# Engineering an antibody Fv against a bacterial cold-shock domain protein

Target, a bacterial CSD domain-containing protein or one domain of it: MKKRHTYDGEVKFFDPIKGFGFIKPNNKMDDLFFHTSAVVGEEVNDGDEVEFEVGQGPNGACAIHVKLIL

Starting Fv: VH: QITLKESGPTLVKPTQTLTLTCTVSGFSLTSYTVNWIRQPPGKALEWLGVIFRKGKKKYNAAFMSRLTITKDNSKNQVVLTMNNMDPVDTATYYCARLEHLEGSRYLDYWGQGTLVTVSS VL: DIQMTQSPSSLSASVGDRVTITCKASQDIGYDVAWYQQKPGKAPKLLIYDTSTRYTGVPDRFSGSGYGTDFTFTISSLQPEDIATYFCQQYYRSPSTFGQGTKLEIK

In silico complex, binder last:
């Protein structure tokens, strides 16, 4: 797969019932919404450190290809 | 120059607790995660666990009941503690740095390893 | 846990030969495979990550390919200094797991 520019951050919260969460980026970007379908590999939880790409969702920028930093 | 070095006892008796220290240089523990990995003689490497840059931990479920990883960012040290050692835990223990930029994740720098023998 | 099954377990080849080693994952892991070289008494040395990307300073005779469950590591023209054990790693999900290794000897 061709990789796009990535960022890192921390999962602010993840709601497994509603299937979404927000990431607090480590840079000065605003918090980013992500849907559970954007998560690659293993599930993420509150406070997990993640890498992600920025995509476009129905309500603006969102995180995609969300991966746990192991 | 980036280096990691494992230090601690090389001989441990069954039931005792192993404590190993990984001392790092050339990078900050606030910027990179460090993994603990071991290799029993003649066998595959086994991932033990990690302490994240901000201090959260994740352990291999096979070891999590007796494994603790801590760090001191100011001392450049990551510490592995493993309780209730058994002869099957005889292995070379490594610490390794994870690079995670641009979506890639790989262990680019490894310590030299330390052989820990568990026997009566 | 994701099992990485590596083959062959050992192999002997001549200088200049093409060498091929494979790893099979027990489930789809996308491209999340790395390959390492380990010489006796030394720590592993990263060669390939993300299936096919050579790490900095790694000679271009080392290459990798694959996707999903089947992965291949190739040395295009074997050199004497390539005597080592080679193994794969998946990092798709924790715990990260490793192949058992392939011991490569020069005959």
């Amino acid at each position: 797969m061709k990789k796009r520019h990535t960022y890192d951050g921390e999962v602010k919260f993840f709601d497994p019932i509603k299937g979404f969460g927000f990431i607090k980026p480590n840079n000065k970007m605003d918090d980013l919404f992500f849907h559970t379908s954007a998560v690659v590999g293993e599930e993420v939880n509150d406070g997990d450190e993640v890498e992600f790409e920025v995509g476009q969702g129905p309500n603006g920028a969102c995180a995609i290809h969300v991966k746990l930093i192991l | 120059q980036i280096t990691l070095k494992e230090s601690g006892p090389t001989l441990v008796k069954p039931t005792q607790t192993l404590t190993l220290t990984c001392t790092v240089s050339g990078f900050s523990l606030t910027s990179y995660t460090v993994n603990w990995i071991r290799q029993p003689p003649g066998k595959a490497l086994e991932w033990l666990g990690v302490i994240f840059r901000k201090g959260k931990k994740k352990y291999n479920a096979a070891f999590m009941s007796r494994l603790t990883i801590t760090k001191d960012n100011s001392k450049n040290q990551v510490v592995l503690t493993m309780n209730n050692m058994d002869p099957v835990d005889t292995a070379t223990y490594y610490c390794a740095r994870l690079e995670h930029l641009e979506g890639s994740r790989y262990l680019d720098y490894w310590g030299q390893g330390t052989l820990v023998t568990v026997s009566s | 846990d994701i099992q990485m099954t590596q083959s062959p377990s050992s192999l002997s080849a001549s200088v200049g030969d093409r060498v091929t080693i494979t790893c099979k994952a027990s489930q789809d892991i996308g491209y999340d495979v790395a390959w390492y070289q380990q010489k006796p008494g030394k720590a592993p040395k990263l060669l390939i990550y993300d299936t096919s990307t050579r790490y900095t300073g790694v000679p271009d005779r080392f290459s990798g390919s694959g996707y999903g469950t089947d992965f291949t590591f190739t040395i295009s023209s074997l050199q004497p200094e390539d005597i080592a054990t080679y193994f794969c790693q998946q990092y798709y999900r924790s715990p990260s797991t490793f192949g058992q290794g392939t011991k490569l000897e020069i005959k």

Numbering is sequential along each chain. Binder residues carry the prefix VH or VL, and all others belong to the target. The structures and effects described here come from computation, not from experiment.

The site combines acidic residues (D8, E10, E42, D48, E49), a hydrophobic C-terminal tail (L68, I69, L70) preceded by K67, and a loop containing V40 and G41. In the starting design, which is the first baseline, basic side chains of CDR-H2 meet the acids, CDR-H2 and CDR-H3 cover the tail, and VL reaches the loop and K67.

## VL Y92S

VL Y92 in CDR-L3 rests against target V40 and G41. The serine variant is predicted to bind far less tightly than the baseline. It yields no reliable pose, but serine is probably too small to replace the ring's cover of this loop.

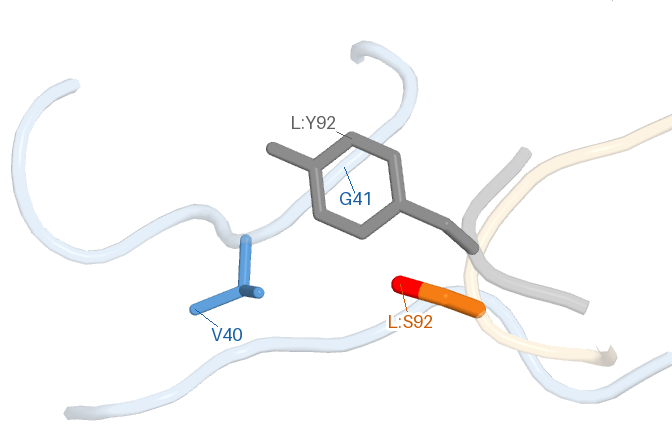
VL Y92S beside target V40 and G41, with the old side chain gray, the new one orange and target residues blue. Dashes in these pictures mark polar contacts in a single prediction; the text counts only contacts that most of the models share.

## VH N35D/K58Q

VH N35 in CDR-H1 grazes target L70, while VH K58 in CDR-H2 forms a salt bridge with E42 and lies against L68. Introduced together, these mutations greatly impair predicted binding, and the Fv cannot be placed with confidence. The lost charge pair or a new acid near the hydrophobic tail could be responsible; the variant does not separate them.

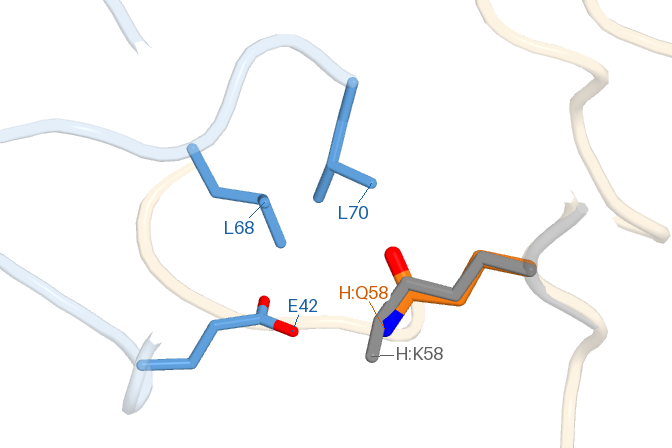
VH K58Q with target E42, L68 and L70, the variant superimposed on the baseline pose.

## VH K54L

VH K54 in CDR-H2 pairs with target E10, hydrogen-bonds to N26, and meets E49 through packing and a backbone hydrogen bond. The leucine variant is a weaker binder than the baseline in the model. No dependable pose emerges, but leucine can neither pair with an acid nor donate a side-chain hydrogen bond, which likely explains the loss.

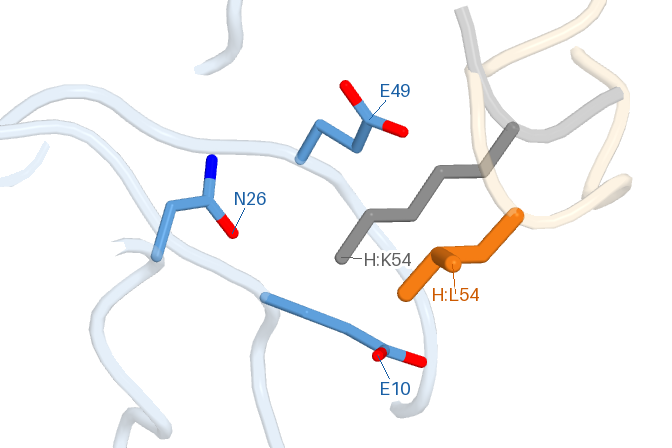
VH K54L near target E10, N26 and E49.

## VL S94T

VL S94 in CDR-L3 hydrogen-bonds to target E42 through both backbone and side chain. Threonine leaves the predicted hold on the target about as it was. It keeps both bonds and adds packing against E42 and L70, while VH L98 loses contact with I69. These changes may cancel, and the starting design remains the baseline.

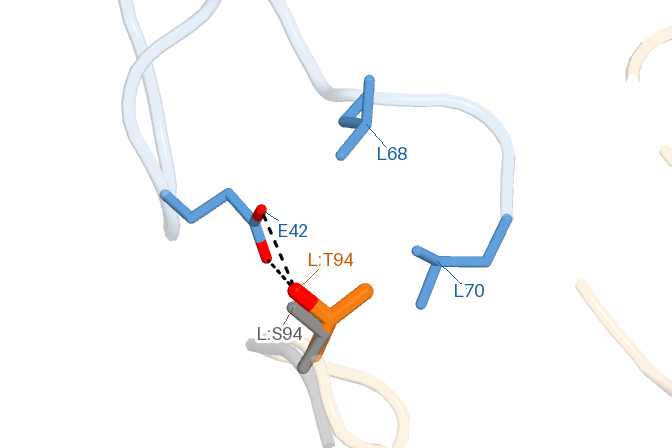
VL S94T with target E42, L68 and L70.

## VL G30E

VL G30 in CDR-L1 has no persistent contact with the target. The glutamate variant is predicted to bind more tightly and becomes the baseline. Its carboxylate forms a hydrogen bond with H65 and a salt bridge with K67, so the gain probably comes from matching a basic patch. The pose also shifts: VH F52 and VH K58 gain contacts with D48, while VH F52 leaves I69 and VH K54 loses its hydrogen bonds to N26 and E49.

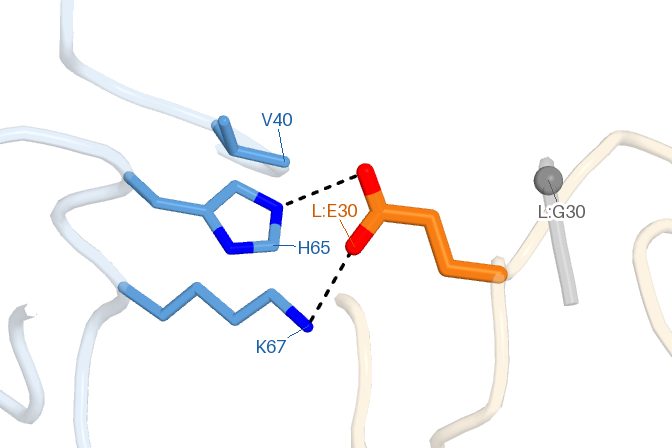
VL G30E with target V40, H65 and K67.

## VH F52M

VH F52 in CDR-H2 now lies against target D48 and E49. In this binder, methionine impairs modelled binding and is not kept. It touches E49 but not D48, and although VH V50 gains contact with L70, VL Y31 parts from R4. In this pose, a flexible chain may fill the space less well than a flat ring.

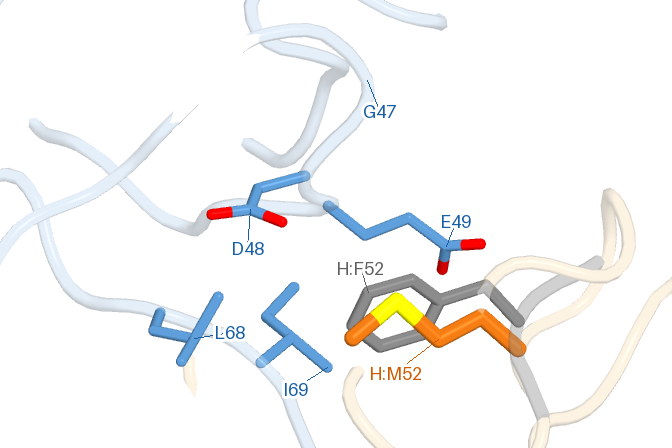
VH F52M among target G47, D48, E49, L68 and I69.

## VH E102Q

VH E102 in CDR-H3 makes a backbone hydrogen bond to target T6. The glutamine variant is computed to be a roughly equivalent binder, so the baseline stands. The backbone bond moves to D8, which VH H100 also engages, while VL Y31 loses R4. The negative charge itself seems to matter little here.

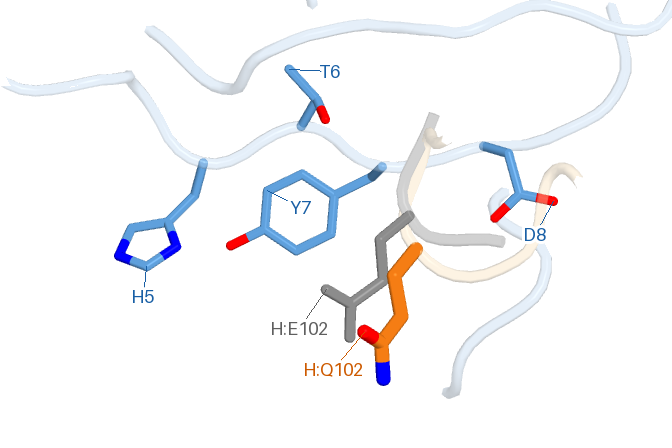
VH E102Q alongside target H5, T6, Y7 and D8.

## VL E30H

VL E30 hydrogen-bonds to target H65 and pairs with K67. Histidine makes the predicted hold far looser, so glutamate stays. The new side chain loses both interactions and merely brushes V40, and the salt bridge between VH K58 and D48 also disappears. A largely neutral ring presumably cannot stand in for a carboxylate beside lysine.

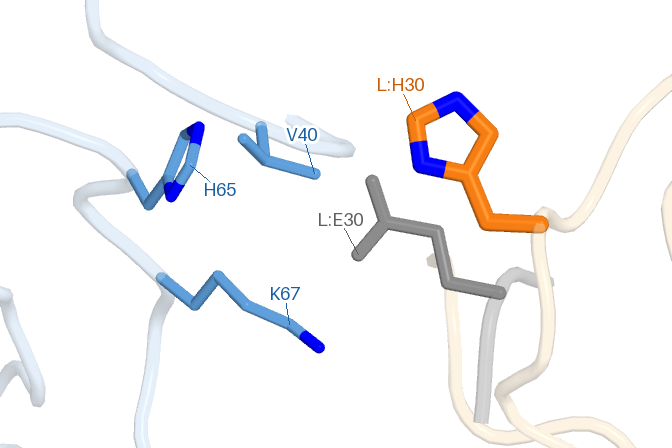
VL E30H with target V40, H65 and K67.

## VH F52L

Leucine replaces the VH F52 ring that contacts target D48 and E49. This variant is expected to bind about as tightly as the baseline and is not carried forward. The pose shifts, bringing both the leucine and VH T33 onto L70, while VH W47 leaves L70 and VH R53 loses packing and a backbone bond with E49. One set of contacts appears to be traded for another of similar worth.

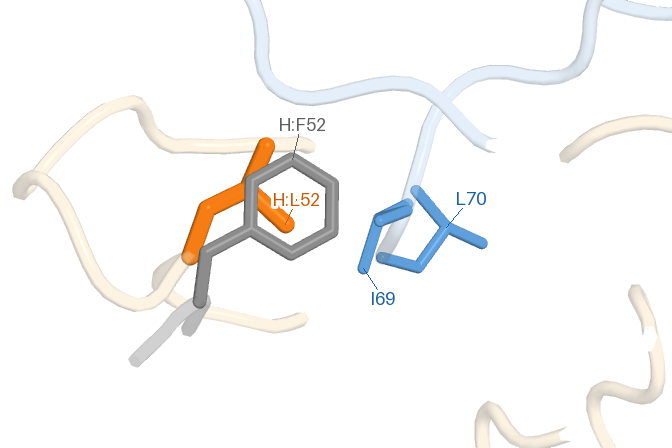
VH F52L with target I69 and L70, the baseline binder superimposed on the new pose.

## VL S94A

Besides its hydrogen bonds to target E42, VL S94 now touches L70. Introducing alanine has no appreciable effect on predicted binding, and serine is retained. The backbone bond and the L70 contact survive, and VH K58 switches its salt bridge from D48 to E42. The hydroxyl seems dispensable, perhaps because that lysine compensates.

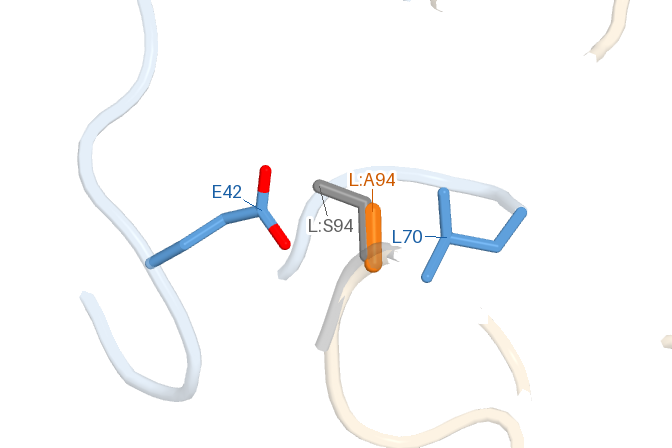
VL S94A beside target E42 and L70.

## VH L98S/VL Y31W

VH L98 in CDR-H3 sits against target I69 and L70, and VL Y31 in CDR-L1 both packs against and hydrogen-bonds to R4. The double variant is a far weaker predicted binder than the baseline and has no trustworthy pose. Serine may leave the hydrophobic tail uncovered, or tryptophan may fit poorly beside R4, but neither effect is isolated.

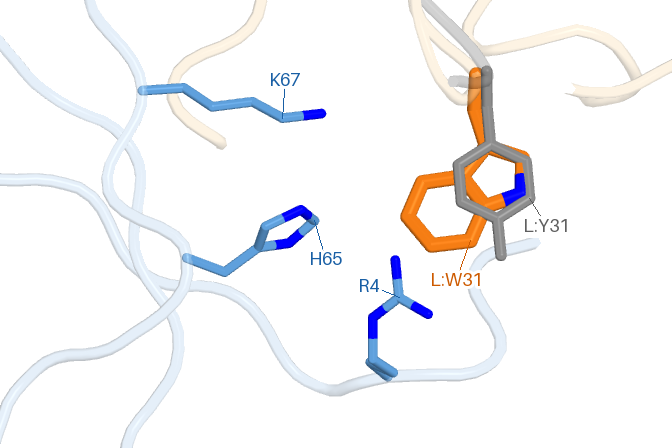
VL Y31W with target R4, H65 and K67, the variant superimposed on the baseline pose.

## VH F52M/VL S94T

This variant alters both VH F52, which contacts target D48 and E49, and VL S94, which contacts E42 and L70. The pair tightens the modelled hold on the target, and both mutations enter the baseline.

In a shifted pose, VH M52 lies against L68 and L70, while VL T94 keeps both bonds to E42 and packs against E42 and L70. VH T33 also engages L70, as VH W47 leaves it and VH R53 gives up some contact with E49. Alone, the methionine is unfavorable and the threonine, tested in the starting design, is neutral. The benefit therefore plausibly depends on the two closing around the tail together.

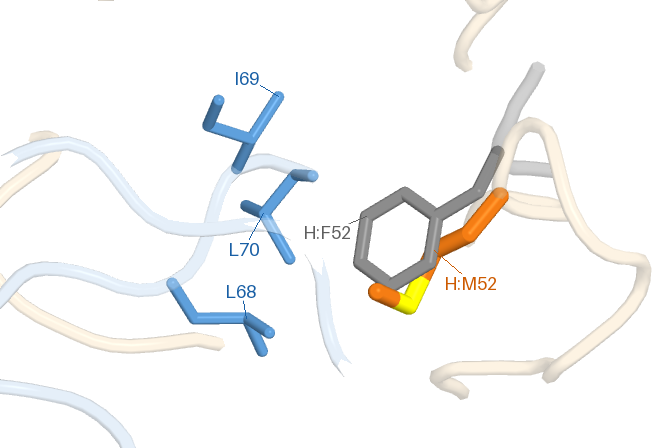
VH F52M with target L68, I69 and L70, the previous binder superimposed on the new pose.

## VH E102G

In the new baseline, VH E102 only skims target K3, T6 and E51. The glycine variant is predicted to bind more tightly and is adopted. Its backbone hydrogen-bonds to K2 and E51. Since glutamine makes little difference in the earlier pose, the likely advantage is less the removal of charge than a small, flexible residue that lets the main chain approach.

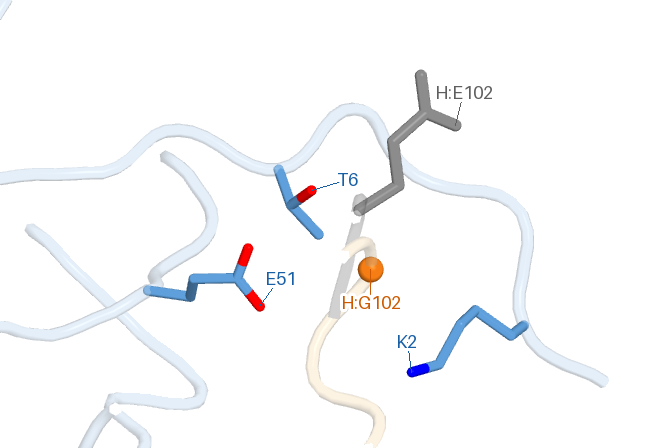
VH E102G with target K2, T6 and E51.

## VL D50I

VL D50 in CDR-L2 forms a salt bridge with target K2. Isoleucine has essentially no effect on computed binding, and the baseline is unchanged. It makes no lasting contact, and the bridge between VH K58 and E42 is lost too. The contacts do not explain why these losses are tolerated.

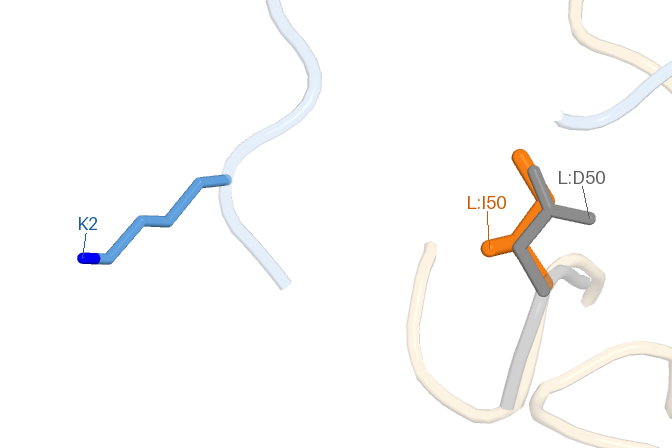
VL D50I near target K2.

## VL Y31I

VL Y31 now rests on target M1 and K2. The isoleucine variant is predicted to be a comparable binder to the baseline and is not adopted. The new side chain has no stable contact, while VH G102 gains a backbone bond to K3. Packing against the target's N-terminus may contribute little, or the new bond may offset its loss.

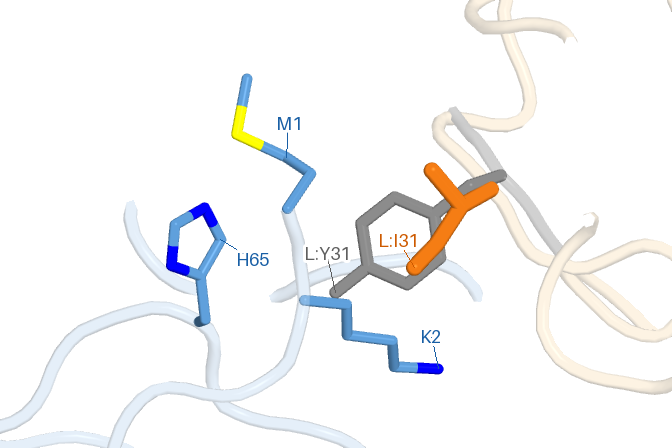
VL Y31I near target M1, K2 and H65.

## VL D50G

Glycine removes the VL D50 side chain that pairs with target K2. The predicted hold stays much as it was, and aspartate is retained. Glycine makes no sustained contact. With two very different replacements tolerated, this salt bridge is probably peripheral.

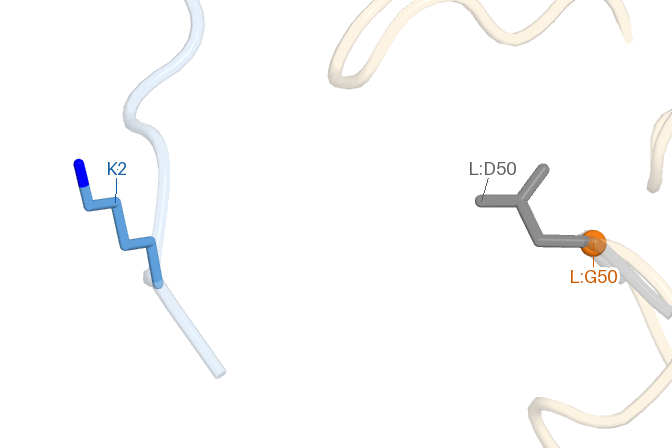
VL D50G near target K2.

## The final design and what the target favors

The best design carries VH F52M/E102G and VL G30E/S94T. It is predicted to bind far better than the starting Fv, with a confidently modelled interface.

Final Fv: VH: QITLKESGPTLVKPTQTLTLTCTVSGFSLTSYTVNWIRQPPGKALEWLGVIMRKGKKKYNAAFMSRLTITKDNSKNQVVLTMNNMDPVDTATYYCARLEHLGGSRYLDYWGQGTLVTVSS VL: DIQMTQSPSSLSASVGDRVTITCKASQDIEYDVAWYQQKPGKAPKLLIYDTSTRYTGVPDRFSGSGYGTDFTFTISSLQPEDIATYFCQQYYRTPSTFGQGTKLEIK

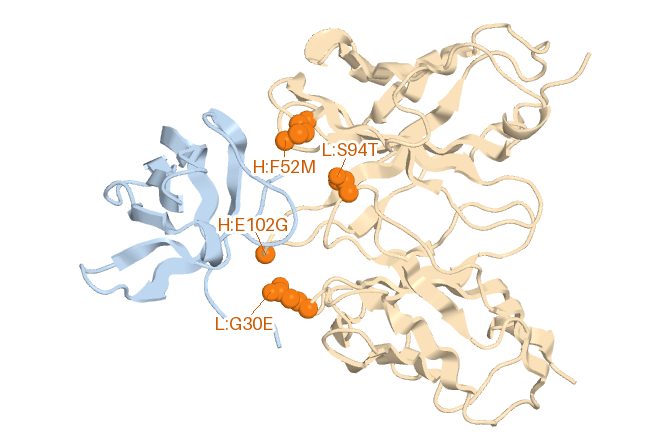
The final complex, with the target pale blue, the binder pale orange and side chains that differ from the start as orange spheres.

The predictions favor nonpolar packing around the target's tail, supplied by VH L98, VH M52 and VL T94, with VH T33 and VH R105 bonding to the tail's backbone. The methionine and VL threonine are favored as a pair. Around this core, basic side chains at VH 53, 54, 56 and 58 match target E49, E10, D48 and E42, and an aromatic ring at VL 92 covers V40 and G41.

Glycine is preferred at VH 102, where the backbone makes the contacts. Glutamate is preferred at VL 30, although its initial bonds to H65 and K67 are not among the final contacts, in which VL D32 pairs with K67. VL 50 is tolerant, and VL 31 accepts isoleucine.

The predictions argue against serine at VL 92, histidine at VL 30 and leucine at VH 54, and against the combinations VH N35D/K58Q and VH L98S/VL Y31W. Each removes a complementary charge or a large packing side chain from the interface.